Substitutions in a minibinder against a nuclear transport factor 2 family protein

The target is a bacterial nuclear transport factor 2 family protein.

Target sequence: MKKIITILFLANLSLSGFSQSIQNYKIKTTSNAEDRTMMLDILRANLYQEFEQELVFVVNHLKVGNNYAWFEGEAQRKDRQEIILPNYDYDCCHVEALFKKINGKWYLVKSGAFSTDVWWDGIWEDHEDAPRAIFN

Starting binder sequence: SRALRREIARARRFRDLFATLIQVLENKEEFIVGDKDDAVNAAALKPYLGMTREEQLEKARADFAEQQALLEELEALQ

Predicted complex (target, then binder):
Amino acid sequence: MKKIITILFLANLSLSGFSQSIQNYKIKTTSNAEDRTMMLDILRANLYQEFEQELVFVVNHLKVGNNYAWFEGEAQRKDRQEIILPNYDYDCCHVEALFKKINGKWYLVKSGAFSTDVWWDGIWEDHEDAPRAIFN
Amino acid sequence: SRALRREIARARRFRDLFATLIQVLENKEEFIVGDKDDAVNAAALKPYLGMTREEQLEKARADFAEQQALLEELEALQ
């Protein structure tokens, strides 16, 4: 009885610790501010290279786990003007991005902006070590 | 209608915001209102400044319930 209870308790502690690794960064907090800002700045710089427009984001989804993060949101120009799209193959204004943290620094793994397609469908199949929970 | 879908999306966004705020407060984390990347969410959090954590939780639960009820009413109109 006591030995079985002890073993189950230790196993449960391990599972509890693992399940606590998913963080929701939708709201900026003192604990997440550095990482959250770093990821949004990386995405902003990446989109500036493609669209040559300074953007800010509405953060609809940003979840972090196992050194991966999934972002879903909307872009707006910082100057409040309408976003200029290169052609009719673009649709405003949703943005999605997958990030990975390596040695304490975030990297943009894949992103898409103003797509007419659900380009990210199945992205978790290419990144199996990313917890599925960050996409939900 | 397009206008109705926009109202549904707005209600869902605020419901999800307040659900997230409840988790932040239950985890005893300190949220930051001055987020230039998310001015709409920052404006929605501003009324929480100056409250105790218990007052913030009470308000966040009430605000969540209000948005959830609104969302249910709007979805019924589809």
């Amino acid at each position: 009885m006591k030995k079985i209870i002890t073993i189950l308790f230790l196993a449960n502690l391990s599972l509890s610790g693992f399940s606590q690794s998913i963080q929701n960064y939708k709201i900026k907090t003192t604990s997440n501010a550095e990482d959250r800002t770093m990821m949004l700045d990386i995405l902003r710089a990446n989109l500036y290279q493609e669209f040559e427009q300074e953007l800010v984001f509405v953060v609809n989804h940003l979840k972090v786990g196992n050194n991966y993060a999934w972002f879903e949101g909307e872009a707006q120009r910082k100057d409040r003007q309408e976003i200029i799209l290169p052609n009719y193959d673009y649709d405003c204004c949703h943005v999605e991005a997958l990030f990975k943290k390596i040695n304490g620094k975030w990297y943009l793994v894949k992103s898409g902006a103003f797509s007419t397609d659900v380009w990210w469908d199945g992205i978790w199949e290419d990144h199996e070590d990313a917890p599925r929970a960050i996409f939900n | 209608s397009r206008a109705l879908r926009r109202e549904i999306a707005r209600a869902r966004r605020f419901r999800d915001l307040f659900a997230t705020l409840i988790q932040v407060l239950e985890n005893k984390e300190e949220f930051i209102v001055g987020d230039k990347d998310d001015a709409v969410n920052a404006a929605a959090l501003k009324p929480y400044l100056g409250m105790t954590r218990e007052e913030q939780l009470e308000k966040a639960r009430a605000d969540f319930a209000e948005q959830q009820a609104l969302l249910e009413e709007l979805e019924a109109l589809q």

Every structure and binding outcome described here comes from computation, and none from experiment.

1. Glu30→Asp with Phe31→Trp, both in the binder's loop, is predicted to be damaging relative to the starting design. The backbone hydrogen bond to target Thr30 passes from position 30 to Trp31, while Asp30 bonds to target Thr29, Thr30 and Ser31. Further along, binder Asp37 loses a hydrogen bond to target Phe57 and approaches the like charge of target Asp41. The new bonds bring no net benefit, and the starting design remains the incumbent.

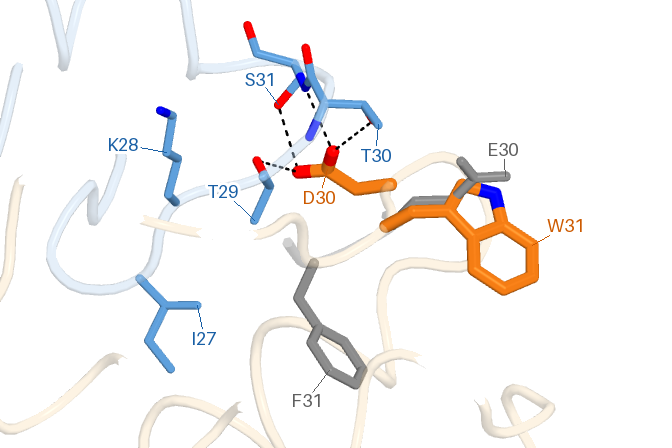
Glu30→Asp and Phe31→Trp, with old side chains in gray, new ones in orange and target Ile27 to Ser31 in blue. These views use one predicted model apiece and draw its polar contacts as dashes; the text counts only contacts that most of the models share.

2. Glu30→Asp with Ala39→Pro is predicted to be advantageous. Asp30 only grazes the target, but Pro39, in the second helix, rests on target Val56, where alanine had no stable contact. Binder Val40 also meets target Val58, as it does in variant 1. The proline ring plausibly suits this nonpolar strand surface, though its effect is not isolated. Both substitutions are carried forward.

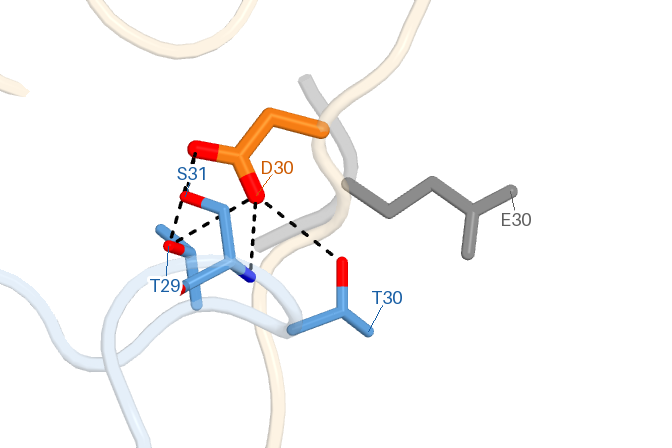
Glu30→Asp beside target Thr29, Thr30 and Ser31.

3. Arg13→Asn, in the first helix, is predicted to be strongly advantageous. Arginine lay against target Val58, whereas asparagine hydrogen-bonds to target Lys26, and binder Asp16 now touches that lysine too. Replacing a long, positive side chain with a short, neutral one probably makes the lysine easier to accommodate. This variant becomes the incumbent.

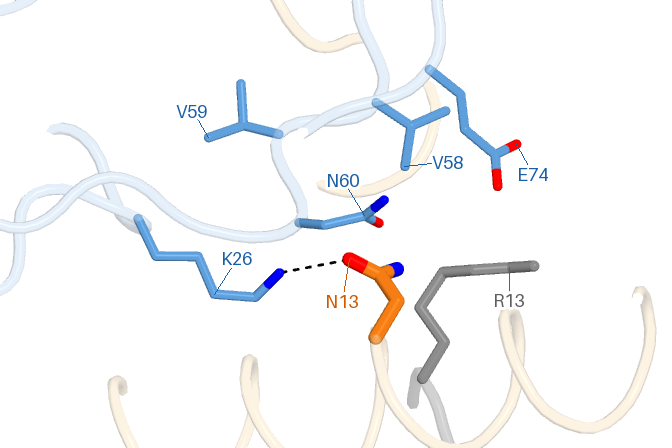
Arg13→Asn with target Lys26, Val58, Val59, Asn60 and Glu74.

4. Phe31→Trp alone is predicted to be tolerated, with no gain. Phenylalanine only skimmed the target, while tryptophan lies against target Thr30 and bonds to it through the backbone. Neighbouring binder Ile32, however, loses its backbone bond and packing with target Lys28. The loop seems to trade one attachment for another, and Phe31 stays.

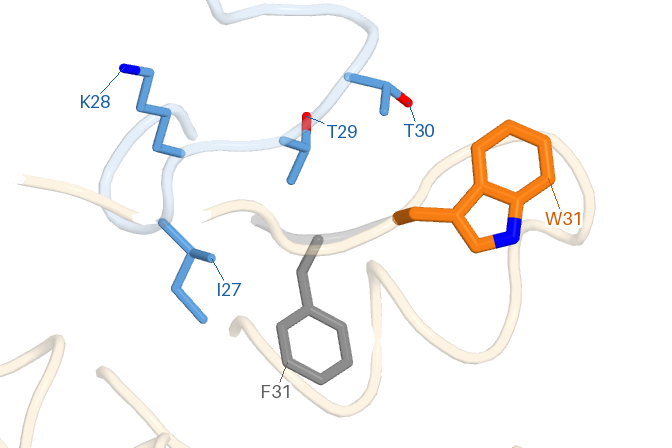
Phe31→Trp alongside target Ile27 to Thr30.

5. For Asn13→Leu with Glu29→Asn, the prediction is severely damaging. Leu13 cannot make the side-chain hydrogen bond to target Lys26, binder Asp16 and Leu17 leave that lysine, and binder Thr20 loses its bond to target Asn24. Loop position 29 is peripheral before and after. The contacts suggest a loosened first helix, although neither substitution is tested alone, and both are dropped.

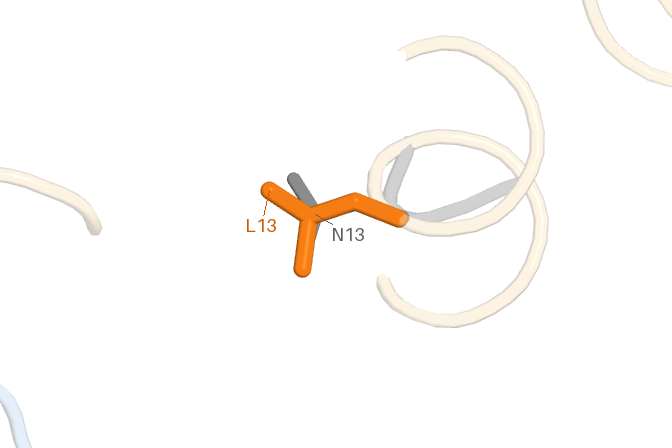
Asn13→Leu, with the old binder laid onto the new pose and no target residue near enough to draw.

6. Asn13→Thr with Asp38→Val is predicted to be neutral. Thr13 has no lasting contact, and the first helix again lets go of target Lys26. In the loop, Val38 gives up a salt bridge to target Arg36 but pairs its backbone with target Phe57 and Val59. Either that pairing compensates or a small polar residue suffices at position 13. The incumbent is unchanged.

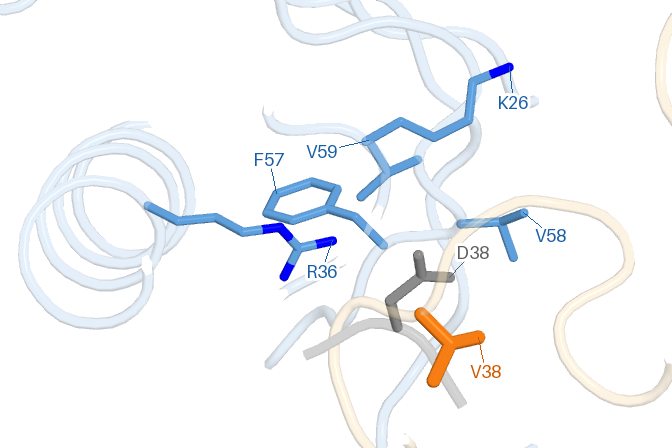
Asp38→Val with target Lys26, Arg36 and Phe57 to Val59.

7. Leu45→Ile, in the second helix, is predicted to be tolerated. Both isomers sit against target Ile27, so this nonpolar contact appears indifferent to where the side chain branches. Binder Asp38 loses contact with target Val58 at no evident cost, and Leu45 is kept.

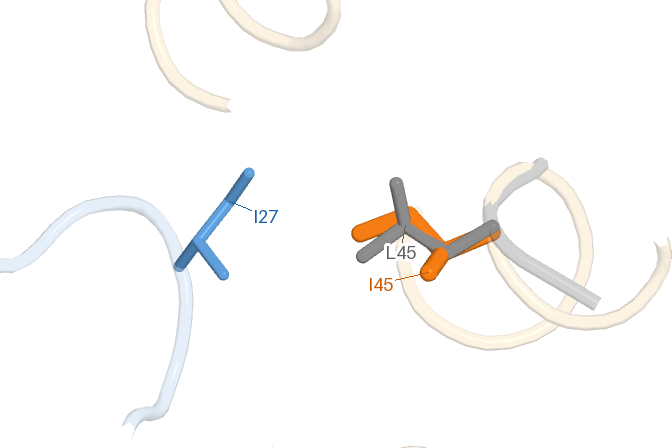
Leu45→Ile next to target Ile27.

8. Ile32→Ala leaves predicted binding about level. Alanine no longer reaches target Thr29 and Thr30, yet retains the backbone hydrogen bond and packing with target Lys28. Elsewhere, binder Arg2 gains a salt bridge to target Asp91. Bulk seems dispensable at this loop position, but the substitution is not adopted.

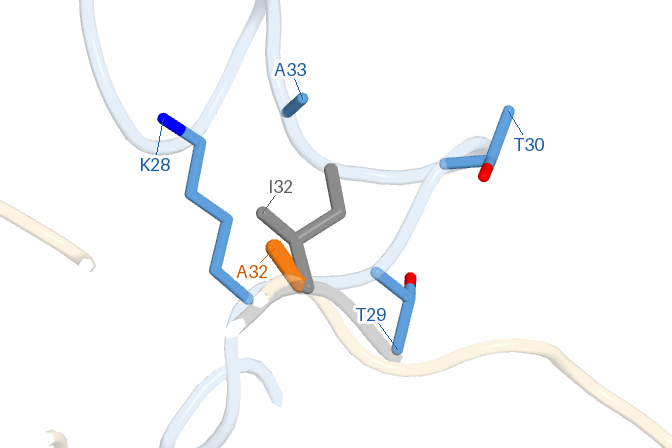
Ile32→Ala near target Lys28, Thr29, Thr30 and Ala33.

9. Together, Ile32→Leu and Gly34→Asp are predicted to be advantageous. Leu32 keeps the backbone bond to target Lys28 and the packing with Lys28 and Thr29, while Asp34 brushes target Lys28, where glycine had no regular partner. A negative charge near the lysine, or a less flexible loop, could help, but the contacts do not clearly explain the gain. Both substitutions enter the incumbent.

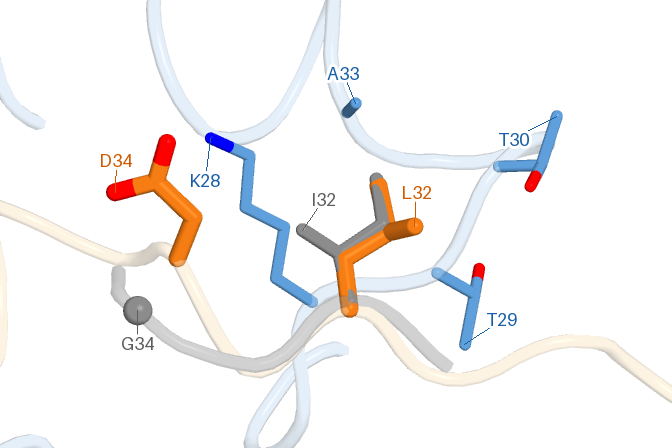
Ile32→Leu and Gly34→Asp with target Lys28, Thr29, Thr30 and Ala33.

10. Asn41→Asp, in the second helix, is predicted to make little difference. A hydrogen bond to the backbone of target Val59 gives way to a salt bridge with target Lys26. The two polar interactions appear to be of similar worth, and Asn41 remains.

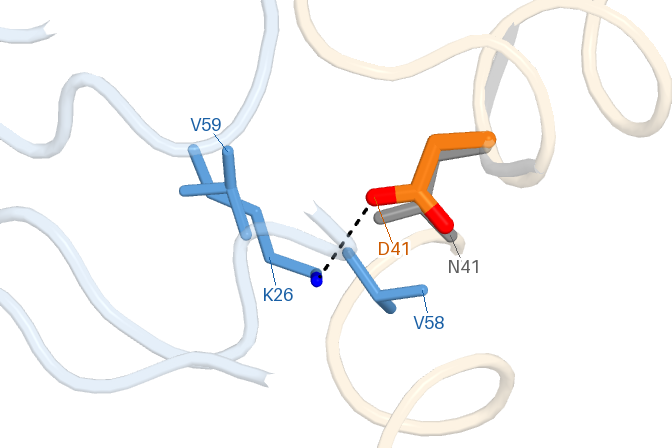
Asn41→Asp among target Lys26, Val58 and Val59.

11. Asn13→Arg with Asp30→Glu, which restores two starting residues, is predicted to be damaging. Arg13 returns to target Val58 and forms a salt bridge with target Glu74, while Glu30 regains its backbone bond to target Thr30. However, binder positions 13 and 16 both lose target Lys26. The result agrees with variant 3 and shows that an added salt bridge need not improve a design. The incumbent stands.

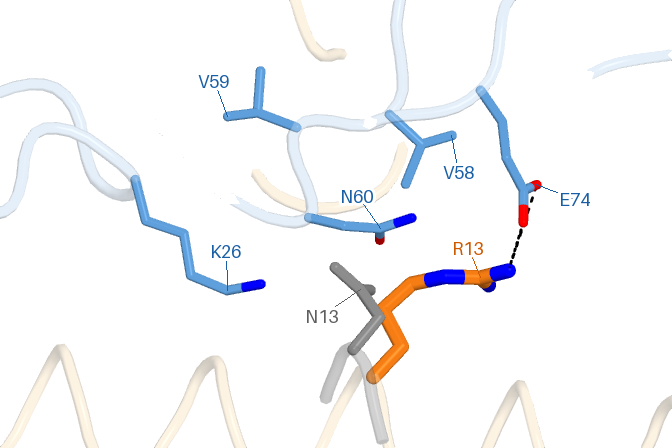
Asn13→Arg with target Lys26, Val58 to Asn60 and Glu74.

12. Leu32→Phe is predicted to be tolerated. The ring adds contact with target Thr30, and the backbone bond to target Lys28 persists. As with alanine, side-chain size seems to count for little here, so Leu32 is retained.

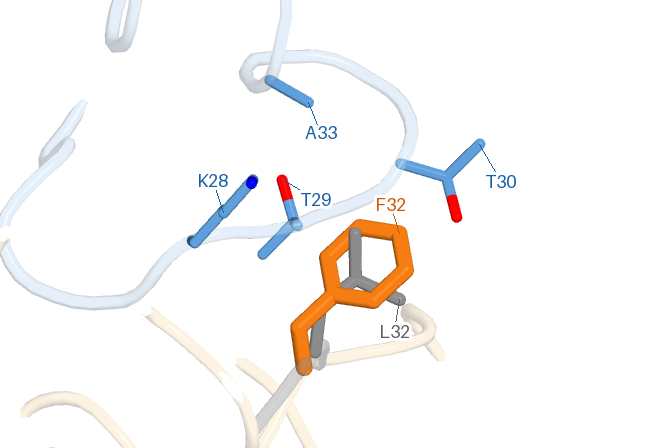
Leu32→Phe beside target Lys28 to Thr30 and Ala33.

13. No appreciable change is predicted for Arg2→Gly with Asp35→Glu. Glycine removes a glancing contact between the start of the first helix and target Asp91 and Cys92, and neither acid at loop position 35 engages the target consistently. Both sites look peripheral in the incumbent, which stays as it is.

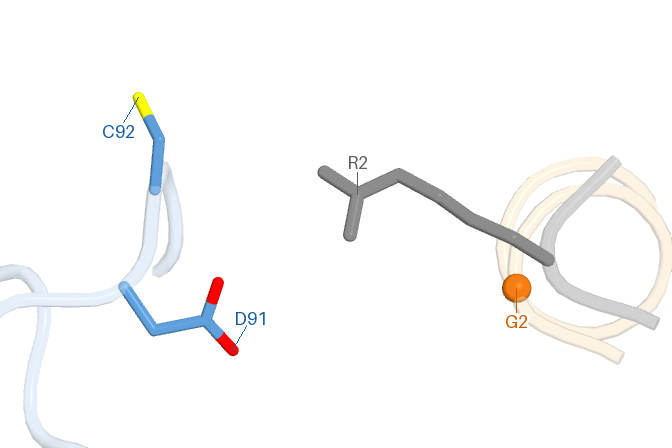
Arg2→Gly near target Asp91 and Cys92.

14. The pair Phe31→Asp and Leu32→Phe is predicted to be tolerated. Asp31 gains a backbone bond to target Thr30, and binder Asp30 bonds to target Thr29 and Thr30, while position 32 loses its bond to target Lys28. This resembles the exchange in variant 4 and suggests that the loop has two comparable ways to attach. Neither substitution is kept.

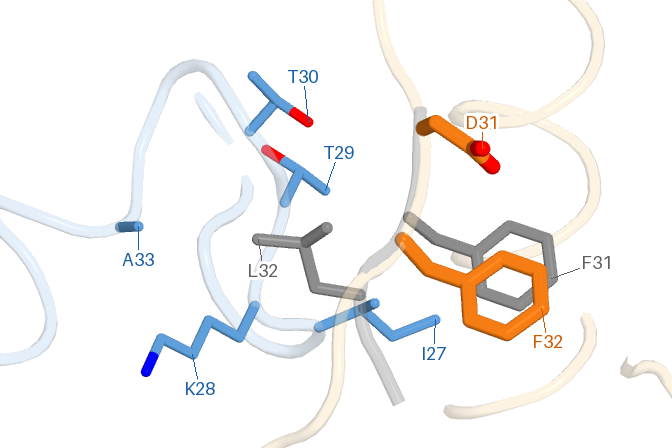
Phe31→Asp and Leu32→Phe along target Ile27 to Thr30 and Ala33.

15. Asn13→Trp is predicted to be highly damaging. Tryptophan lies against target Val58 and Asn60 and hydrogen-bonds to target Val59 and Asn60. In exchange, binder positions 13 and 16 lose target Lys26, and binder Asp38 and Asn41 lose their bonds to the backbone of target Val59. The large ring appears to win its contacts by displacing more useful ones, and Asn13 stays.

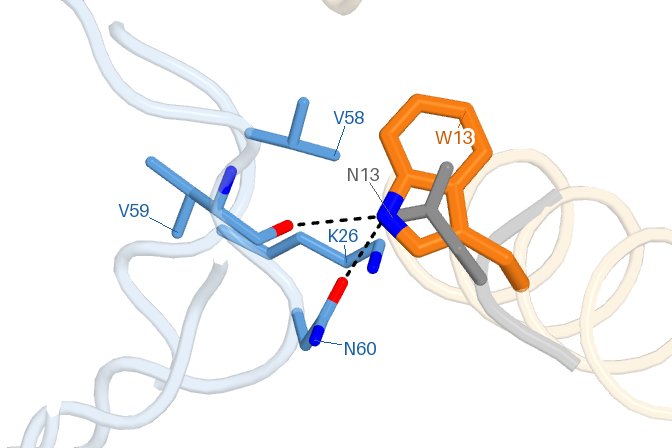
Asn13→Trp with target Lys26, Val58, Val59 and Asn60.

16. With Leu21→Arg, in the first helix, the predicted effect is severely damaging. Leucine sat against target Ile27, which binder Leu17, Thr20 and Leu45 also touch. The variant cannot be placed reliably on the target, so its contacts are unknown. A charge in this largely nonpolar cluster is a likely cause, and Leu21 is kept.

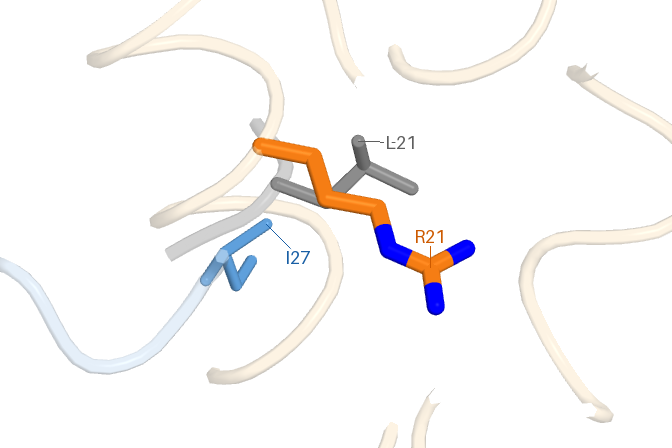
Leu21→Arg and target Ile27.

17. Thr20→Tyr with Phe31→Lys is predicted to be strongly damaging. Tyr20 still reaches target Asn24 and Ile27, but binder Asn13, Asp16 and Leu17 all lose target Lys26. Lys31 makes the backbone bond to target Thr30 seen in tolerated variants. The bulky tyrosine may therefore be shifting the first helix, though a cost from the new lysine cannot be excluded. The incumbent holds.

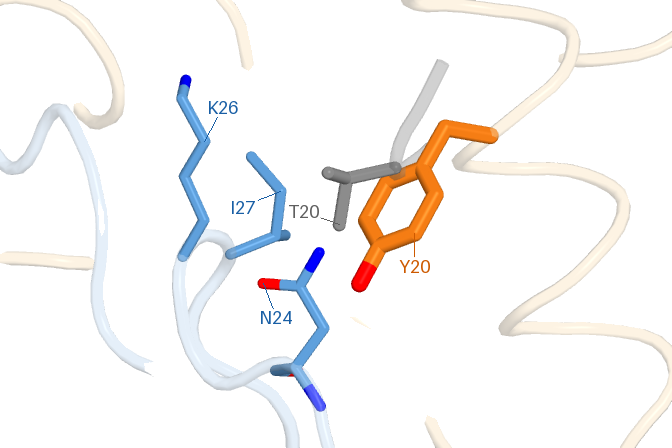
Thr20→Tyr with target Asn24, Lys26 and Ile27.

18. Asp16→Ala, in the first helix, is predicted to be tolerated. Alanine touches target Lys26 just as aspartate did, which suggests that this contact needs no negative charge. Without a gain, the substitution is not carried forward.

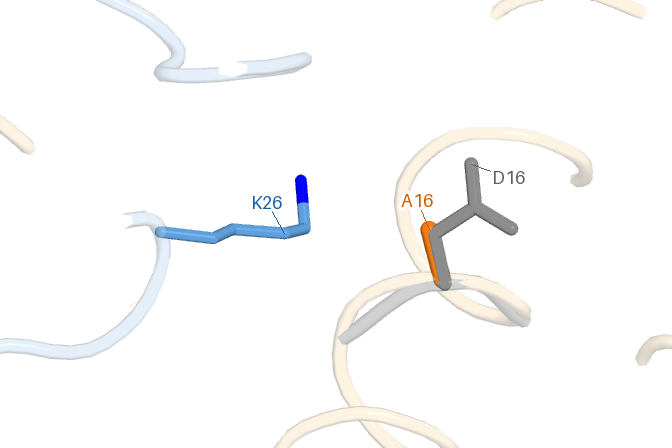
Asp16→Ala beside target Lys26.

The best design overall is variant 9, which carries Arg13→Asn, Glu30→Asp, Ile32→Leu, Gly34→Asp and Ala39→Pro. Its predicted binding is far better than that of the starting design, and its interface is modelled with confidence.

Final binder sequence: SRALRREIARARNFRDLFATLIQVLENKEDFLVDDKDDPVNAAALKPYLGMTREEQLEKARADFAEQQALLEELEALQ

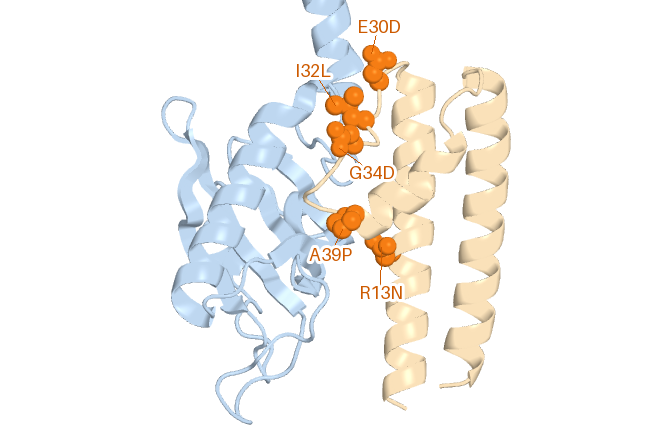
The final complex, with the target in pale blue, the binder in pale orange and side chains that differ from the start as orange spheres.

The predictions favor a binder that holds both the target loop from Asn24 to Thr30 and the target strand from Val56 to Val59. On the loop, target Ile27 calls for nonpolar partners at binder positions 17, 21 and 45, with Val24 against target Thr29 and a compact Thr20 bonding to target Asn24. Binder position 13 does best with a small, neutral, polar side chain. Asparagine gives the clearest single gain, and threonine is tolerated in the one pairing tried.

On the strand, the favored design places binder Pro39 and Val40 against target Val56 and Val58. Short polar residues at binder positions 37, 38 and 41 bond to the strand's backbone, and Asp37 also pairs with target Arg44. Binder positions 31 and 32 accept varied side chains, apparently because they attach through the backbone, and Leu32 with Asp34 is the preferred loop combination.

The predictions argue against arginine or tryptophan at binder position 13 and arginine at 21. Leucine at 13 and tyrosine at 20 are also suspect, though each is seen only alongside a second substitution. Extra contacts from a larger side chain are best avoided when they cost the first helix its hold on target Lys26.